A glycine partway along a helix leaves a hollow among the nonpolar side chains of this site on the target, a ROK family domain protein from Oscillatoriaceae. Beside it runs the open edge of a β-strand.

Target sequence: MASGPYIAQQVRQSLTEQSQQGEIIRNLVNHQLDNITAQIVSQAANEGDELCQNAIKLAGWAIGVGIGNTANLINPQRFILGGGVTKAGDLFWHQVRQISRQTALPEVDFEIVPAQLGDEAPLWGAVALAETALEN

Starting minibinder, 71 residues: SLFEKFVKAVNKGFAEAIEEARAKEAAALAQAEKDGDAGNVTITREISLNFKSDGEEHSVDVVVTVDLHRN

Predicted starting complex, target first:
């Protein structure tokens, strides 16, 4: 019995309950459901696995609502997200950003950024990016 | 259900983050006033969300850093 990120555990449970779903992810792990990871869920979702797509969207929804509510209450400048759930790919990040924006009041601004790639913290203040934004 | 427990863990994590941020903001404001710099406060922290359900350990690894700036 191995613990794992929520997304992997949710997909394993759903596959057990829905034997006619998850063909892509079942094949990716050679039907060994204990090998499922958030990265493999993301890969399957990108290949069109609807069960994996839904699991990612639900996780992103829950975190997005939490971010939006927090933004309404304390108006922070930035949320930095890390950990295994964030490895669920672009679908996860899009969902988090969309739901947090829908949940937060229009006048509340904040950034959502990933933890550093390879080093756990992003490098901020890149002059080229700031200069490009200012030219427009 | 596993999803319901995930949502509860996420909500609890954010509630704790909010309470801690407000406590740190209050402390930072008091210190800044003592130092004569009450107009500027920046607070940053990281928070991990973890939970257990039905005897099985589940984890959500979310790091949240909250920066507060006063107008």
């Amino acid at each position: 019995m191995a613990s794992g990120p929520y997304i992997a555990q949710q997909v394993r449970q759903s596959l057990t309950e829905q034997s006619q779903q998850g063909e892509i992810i079942r094949n990716l792990v050679n039907h060994q459901l204990d090998n499922i990871t958030a990265q493999i869920v993301s890969q399957a979702a990108n290949e069109g696995d609807e069960l994996c797509q839904n699991a990612i969207k639900l996780a992103g929804w829950a975190i997005g609502v939490g971010i939006g509510n927090t933004a309404n209450l304390i108006n922070p400048q930035r949320f930095i997200l890390g950990g295994g759930v964030t490895k669920a790919g672009d679908l996860f990040w899009h969902q988090v950003r969309q739901i947090s924006r829908q949940t937060a009041l229009p006048e509340v601004d904040f950034e959502i950024v990933p933890a550093q790639l390879g080093d756990e913290a992003p490098l901020w203040g890149a002059v080229a990016l700031a200069e490009t934004a200012l030219e427009n | 259900s596993l999803f319901e427990k995930f949502v509860k863990a996420v909500n609890k994590g954010f509630a704790e983050a909010i309470e801690e941020a407000r406590a740190k903001e209050a402390a930072a404001l008091a210190q800044a006033e003592k130092d004569g710099d009450a107009g500027n406060v920046t607070i940053t922290r990281e928070i991990s969300l973890n939970f257990k359900s039905d005897g099985e350990e589940h984890s959500v690894d979310v790091v949240v850093t909250v920066d507060l700036h006063r107008n």

The structures here are computed, and every effect on binding is a prediction drawn from them rather than a measurement.

At the start, the binder's helix lays Phe6, Val10, Phe14 and Ile18 along the target helix bearing that glycine, Gly66. The binder's second strand pairs with the target backbone between Gln77 and Leu81. Each candidate is made from, and compared with, the working design, the best so far.

## A21V and D61Y

Binder Ala21, in the helix, grazes target Ile74, while Asp61, in the binder's second strand, rests on target Gly83. With both replacements, computed binding is essentially unchanged, and neither is kept. In a shifted pose, Val21 packs against target Ile74, and Tyr61 reaches target Ala115, Pro122 and Leu123 and pairs backbones with Gly82. Losses along the strand, including the backbone bond to target Gln77, may offset these gains.

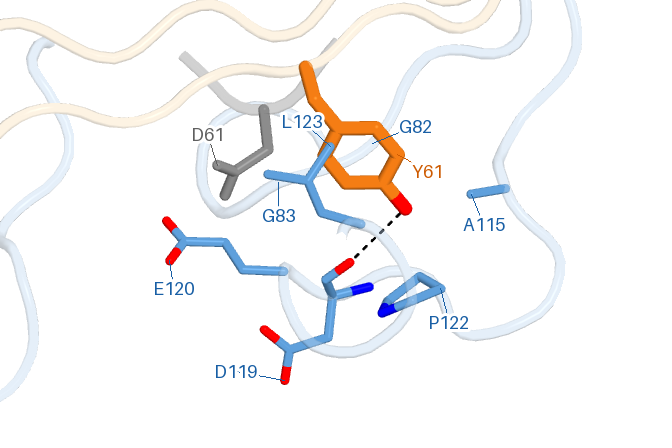
D61Y near target Gly82, Gly83, Pro122 and Leu123, with the old side chain gray, the new one orange and target residues blue. The close-ups each come from a single predicted structure, whose polar contacts are dashed; only those that persist from model to model count as bonds in the text.

## S53A

Ser53, in the binder's first strand, has no lasting contact with the target. The candidate comes out level in the prediction. Although the pose shifts, alanine finds no partner either, which probably explains the tie. Serine stays.

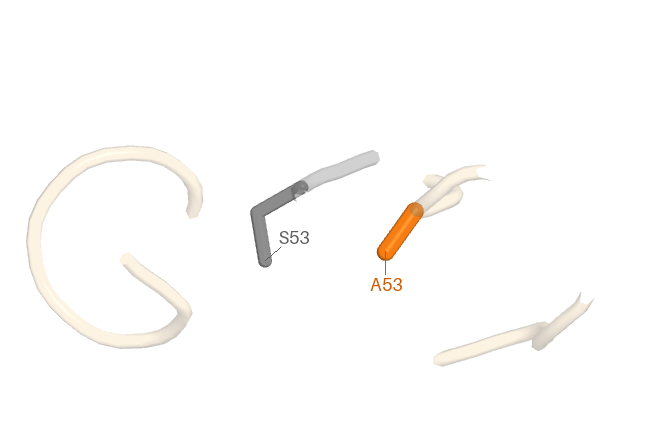
S53A, with no target residue near enough to draw.

## V66I and L68M

Binder Val66 and Leu68, in the second strand, both touch target Pro76, and the valine also meets target Ile74. Predicted affinity holds steady, so the pair is left behind. The pose shifts, with Ile66 adding target Phe79 and Met68 adding target Ile74. Extra nonpolar contact from this end of the strand seems to offer little.

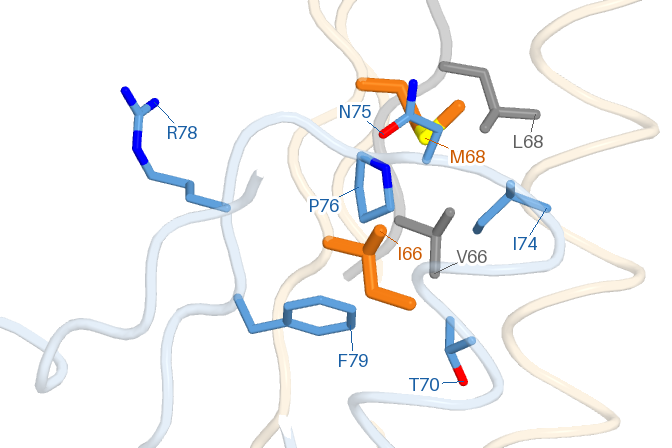
V66I and L68M with target Ile74, Pro76 and Phe79.

## F6Y and F14W

On the binder's helix, Phe6 sits among target Tyr6, Ala59, Ala62 and Ile63, and Phe14 covers target Gly66 and Ile67. This candidate is predicted to bind far worse and is dropped. No reliable pose emerges. A buried hydroxyl or an oversized ring could be responsible, but this pairing cannot separate them.

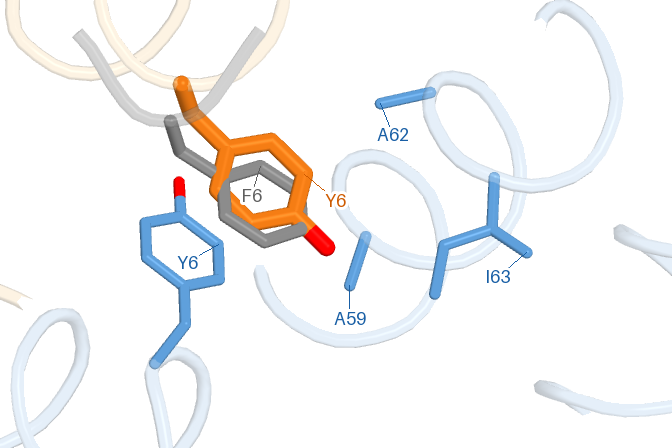
F6Y among target Tyr6, Ala59, Ala62 and Ile63.

## T65I

Thr65, in the binder's second strand, lies against target Ile80. Computed binding hardly moves, and threonine is retained. Ile65 keeps that contact and adds packing and a backbone hydrogen bond with target Arg78. Binder Val66 loses target Ile74, perhaps cancelling the benefit.

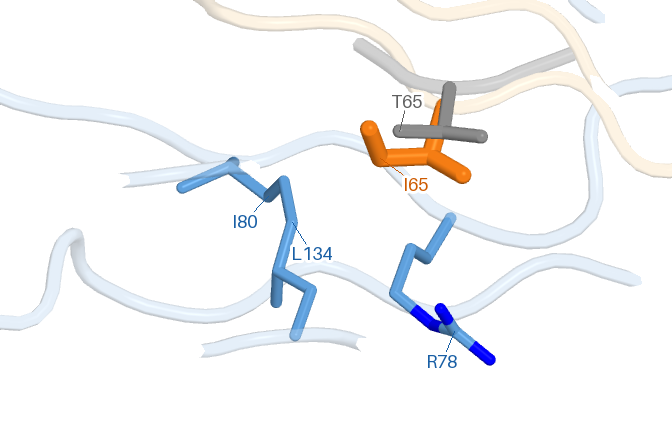
T65I beside target Arg78, Ile80 and Leu134.

## F14K

This replacement changes the binder ring lying over target Gly66 and Ile67. Predicted affinity decreases sharply, so phenylalanine stays. The complex has no dependable pose, plausibly because lysine brings a charge into a nonpolar hollow and lacks a flat face to cover it.

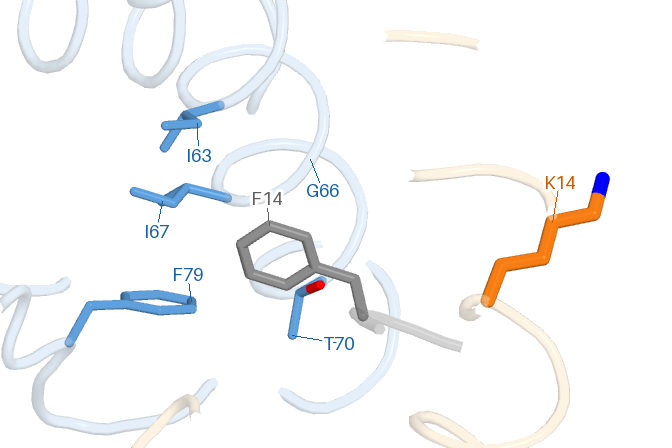
F14K with target Ile63, Gly66, Ile67, Thr70 and Phe79.

## I18N and V62N

Ile18, in the binder's helix, contacts target Thr70, and Val62, in its second strand, brushes target Ile63, Leu81, Gly82 and Val85. The candidate comes out behind in the prediction and is set aside. In a different pose, Asn18 meets target Ile74 and Asn62 has no regular partner. Lost nonpolar surface may be the cost, though neither replacement is tested alone.

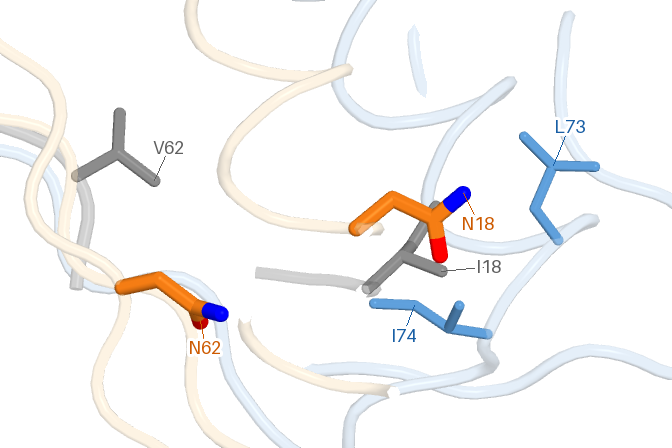
I18N and V62N, with target Leu73 and Ile74.

## L2I

Leu2, at the start of the binder's helix, touches target Tyr6, Gln9, Gln10 and Gln13. The isoleucine version is predicted to bind about as well and is not adopted. Despite a different pose, it keeps all these neighbors except Gln10, suggesting that this largely polar patch accepts either shape.

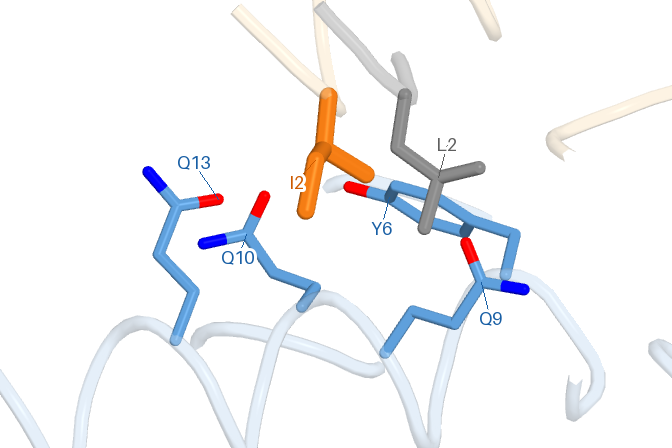
L2I against target Tyr6, Gln9, Gln10 and Gln13.

## F14W

Binder Phe14, over target Gly66 and Ile67, now becomes tryptophan with no accompanying replacement. Computed binding goes down steeply, and the working design stands. Trp14 additionally reaches target Thr70 and Phe79, but the pose shifts and binder Val10 loses target Ile63. The larger ring probably disturbs the fit between the helices, even while touching more of the target.

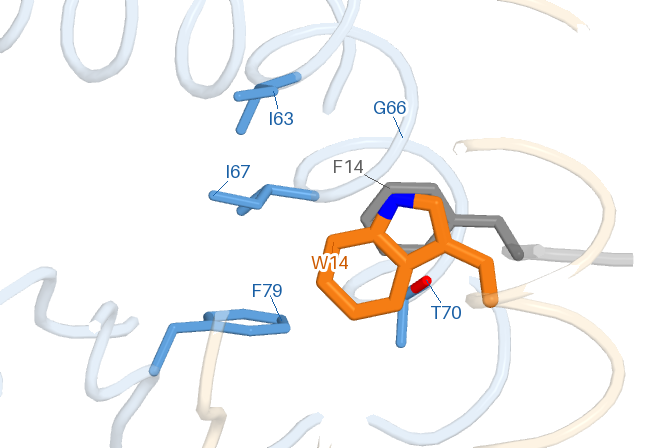
F14W with target Ile63, Gly66, Ile67, Thr70 and Phe79.

## F6V

Binder Phe6 spans target Tyr6, Ala59, Ala62 and Ile63. With valine, the design is predicted to bind worse, so the ring is retained. The pose differs, and Val6 touches only target Tyr6. It appears too short to bridge the two target helices.

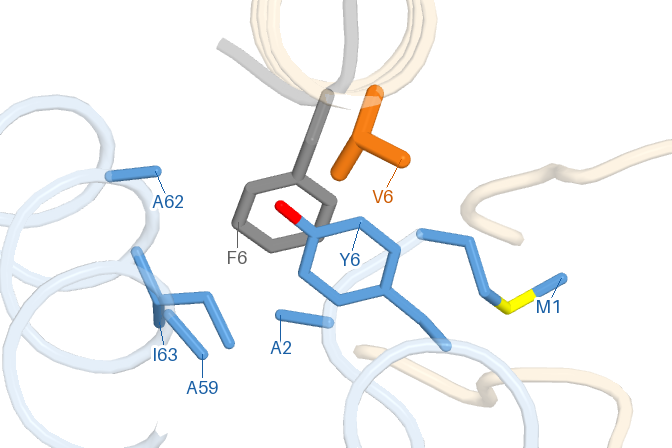
F6V with target Tyr6, Ala59, Ala62 and Ile63.

## F14R and S59N

Binder Phe14 covers target Gly66 and Ile67, while Ser59, in the binder's second strand, shares a backbone hydrogen bond with target Tyr6. The pair comes out far behind in the prediction and is discarded. No trustworthy pose is found. Charge at position 14 is the likely problem, by analogy with lysine, although S59N may contribute.

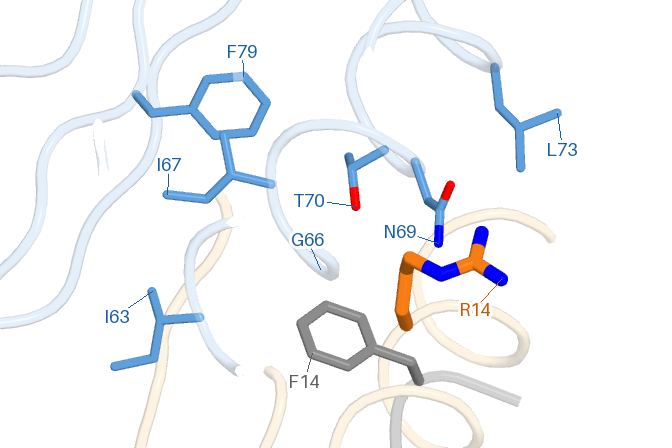
F14R near target Gly66, Ile67, Thr70 and Phe79.

## V7L

Val7, in the binder's helix, only skims target Ala62. There is no appreciable change in predicted affinity, and valine remains. Leu7 settles against that alanine, but the pose shifts and the second strand loses packing on target Ile74, Pro76 and Gly82, possibly an even trade.

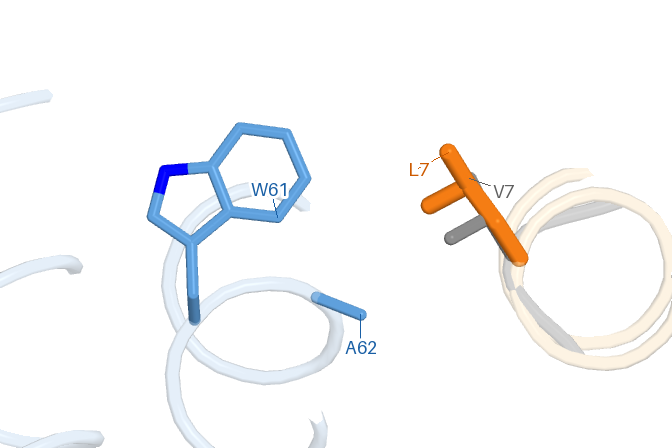
V7L beside target Trp61 and Ala62.

## V66F

Binder Val66 rests against target Ile74 and Pro76. Computed binding stays about where it was, and the replacement is passed over. Phe66 touches only the proline, so its bulk seems unused. Elsewhere, binder Phe3 gains a backbone hydrogen bond to target Gln10, while binder Asp67 loses its salt bridge to target Arg78.

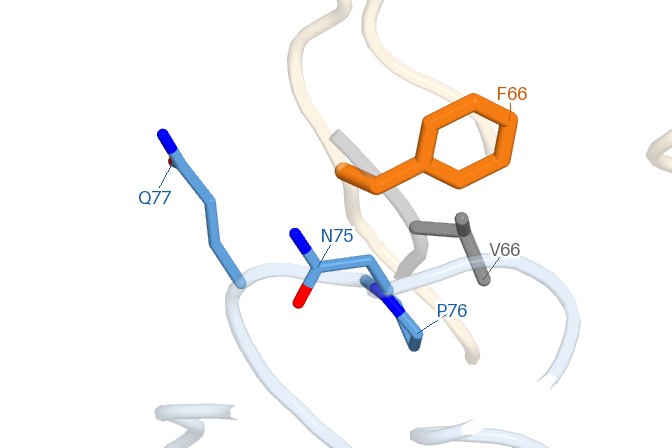
V66F near target Asn75, Pro76 and Gln77.

## V62R and V66T

In the binder's second strand, Val62 lightly touches target Ile63, Leu81, Gly82 and Val85, and Val66 lies on target Ile74 and Pro76. Predicted affinity increases greatly, and this candidate becomes the working design.

Neither Arg62 nor Thr66 keeps a steady hold on the target. The binder takes a different pose, in which its first strand pairs with the target's strand edge. Making the second strand more polar may favor turning it toward water and letting the first take its place. The new residues' own contacts do not explain the gain, and neither can be credited alone.

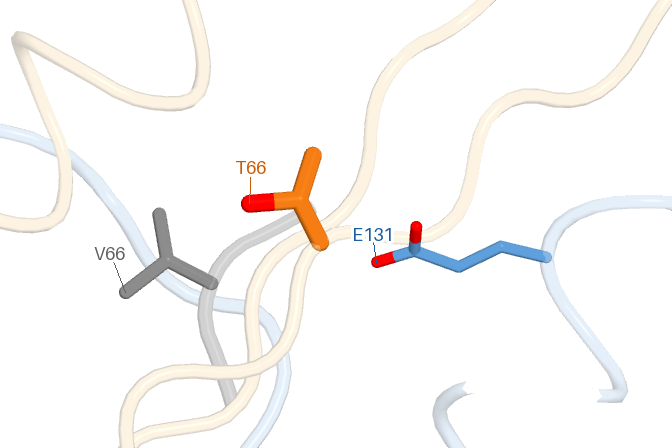
V66T with target Glu131.

## R45I

In the new pose, binder Arg45, in the first strand, lies on target Pro76, hydrogen-bonds to the backbone of target Ile74 and pairs backbones with target Gln77. Computed binding goes up, and R45I joins the working design. Ile45 gives up the bond to Ile74 but keeps the rest. A β-branched, nonpolar residue plausibly suits both the strand and the proline ring. Binder Phe14 also trades target Thr70 for Ile63, binder Ser53 bonds to the backbone of target Tyr6, and binder Phe6 loses target Val85.

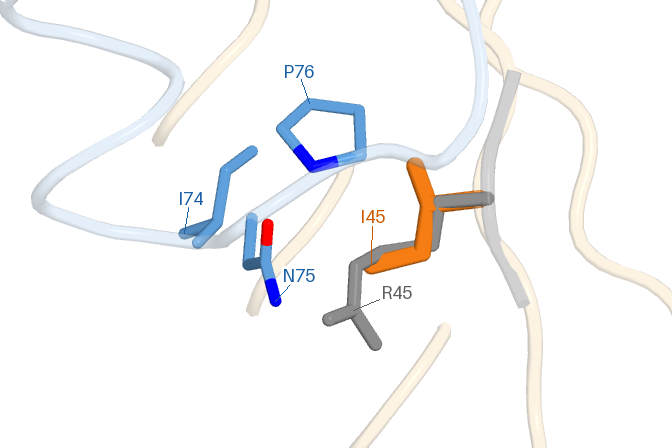
R45I beside target Ile74, Asn75 and Pro76.

## L2K and F3D

Binder Leu2 touches target Tyr6, Gln9 and Gln10. Its neighbor Phe3 lies on target Leu58 and Trp61, with a backbone bond to Gln10. The prediction puts this candidate level, and it is not carried forward. Lys2 meets target Gln13, while Asp3 touches target Leu58 and hydrogen-bonds to Tyr6. This helix tip is probably exposed enough to tolerate charge.

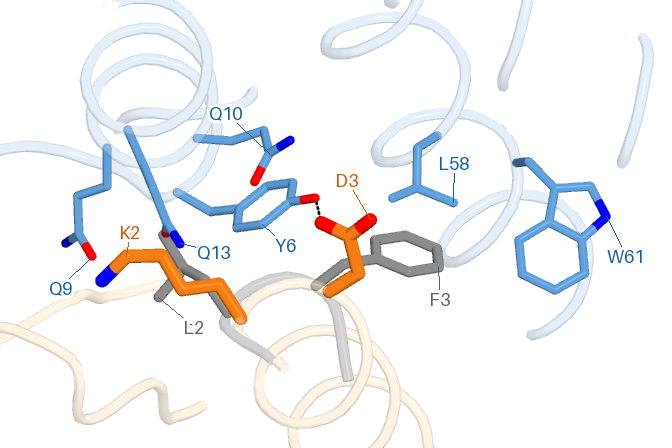
L2K and F3D with target Tyr6, Gln13, Leu58 and Trp61.

## L2I in the new pose

Binder Leu2, against target Tyr6, Gln9 and Gln10, again becomes isoleucine. Predicted affinity is much the same, so leucine stays. Ile2 keeps those contacts and adds target Gln13, but a nonpolar side chain likely gains little from an exposed glutamine.

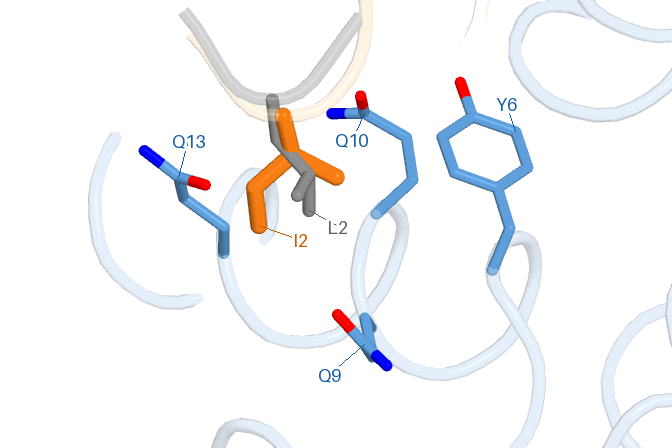
L2I with target Tyr6, Gln9, Gln10 and Gln13.

## S48L

Ser48, in the binder's first strand, makes glancing contact with target Ile80. The candidate is predicted to bind about equally well, leaving the working design unchanged. Leu48 packs against target Ile80 and Asp119, and binder Asp61 and Val63 reach target Leu123. The contacts do not explain why this brings no gain.

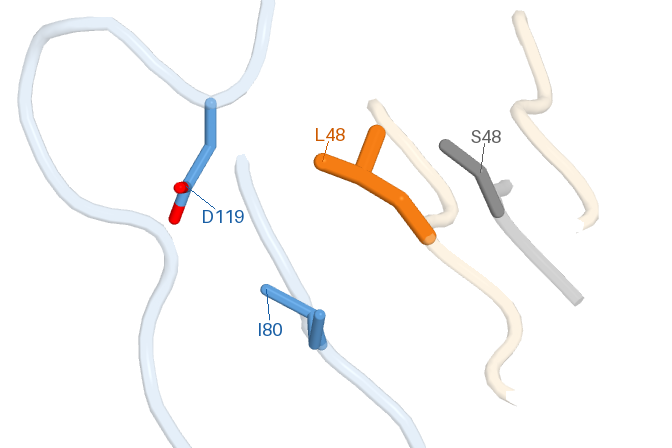
S48L beside target Ile80 and Asp119.

## I47V

Binder Ile47, in the first strand, sits against target Pro76 and Phe79 and pairs backbones with target Arg78 and Ile80. Computed binding goes down by a wide margin, so isoleucine is kept. Val47 has the same partners, but binder Phe14 slips from target Ile63 back to Thr70, and binder Ser53 loses its bond to target Tyr6. Isoleucine's extra carbon may fill space that keeps helix and strand seated together.

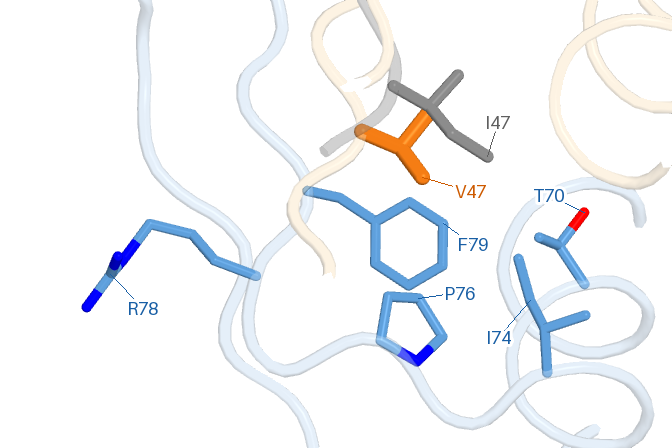
I47V with target Pro76, Arg78 and Phe79.

## What the predictions favor

The best design overall carries R45I, V62R and V66T, and is predicted to bind far better than the start, with a confidently modelled interface.

Final sequence: SLFEKFVKAVNKGFAEAIEEARAKEAAALAQAEKDGDAGNVTITIEISLNFKSDGEEHSVDRVVTTDLHRN

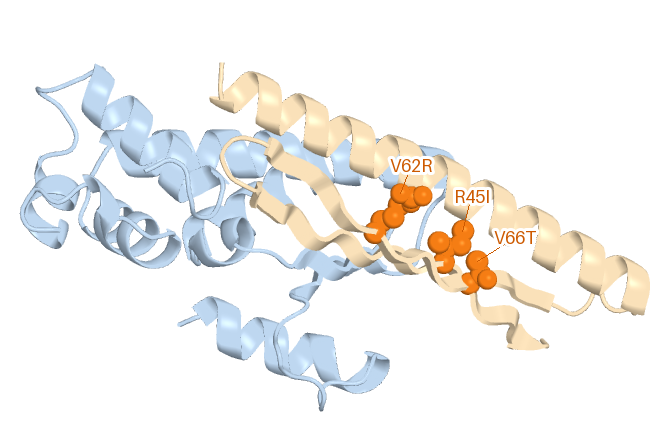
The whole final complex, with the target pale blue, the binder pale orange and side chains that differ from the start as orange spheres.

The predictions favor a binder helix presenting a nonpolar stripe of Phe6, Val10, Phe14 and Ile18 to the target from Ala59 to Ile74. Binder position 14, over target Gly66, prefers phenylalanine to both the larger tryptophan and a positive charge, and position 6 prefers its ring to a short valine.

Alongside, they favor the binder's first strand pairing with the target backbone from Gln77 to Gly82. Isoleucine suits binder positions 45 and 47, beside target Pro76. Binder Leu49 and Phe51 cover target Leu81, and binder Glu46 forms a salt bridge with target Arg78, though no candidate tests these positions. The polar pair Arg62 and Thr66 on the binder's second strand appears to support this arrangement.

Binder positions 2 and 3 are tolerant, and added bulk around the margins brings little predicted benefit. The changes to avoid are charging or enlarging binder Phe14 and shortening binder Phe6 or Ile47.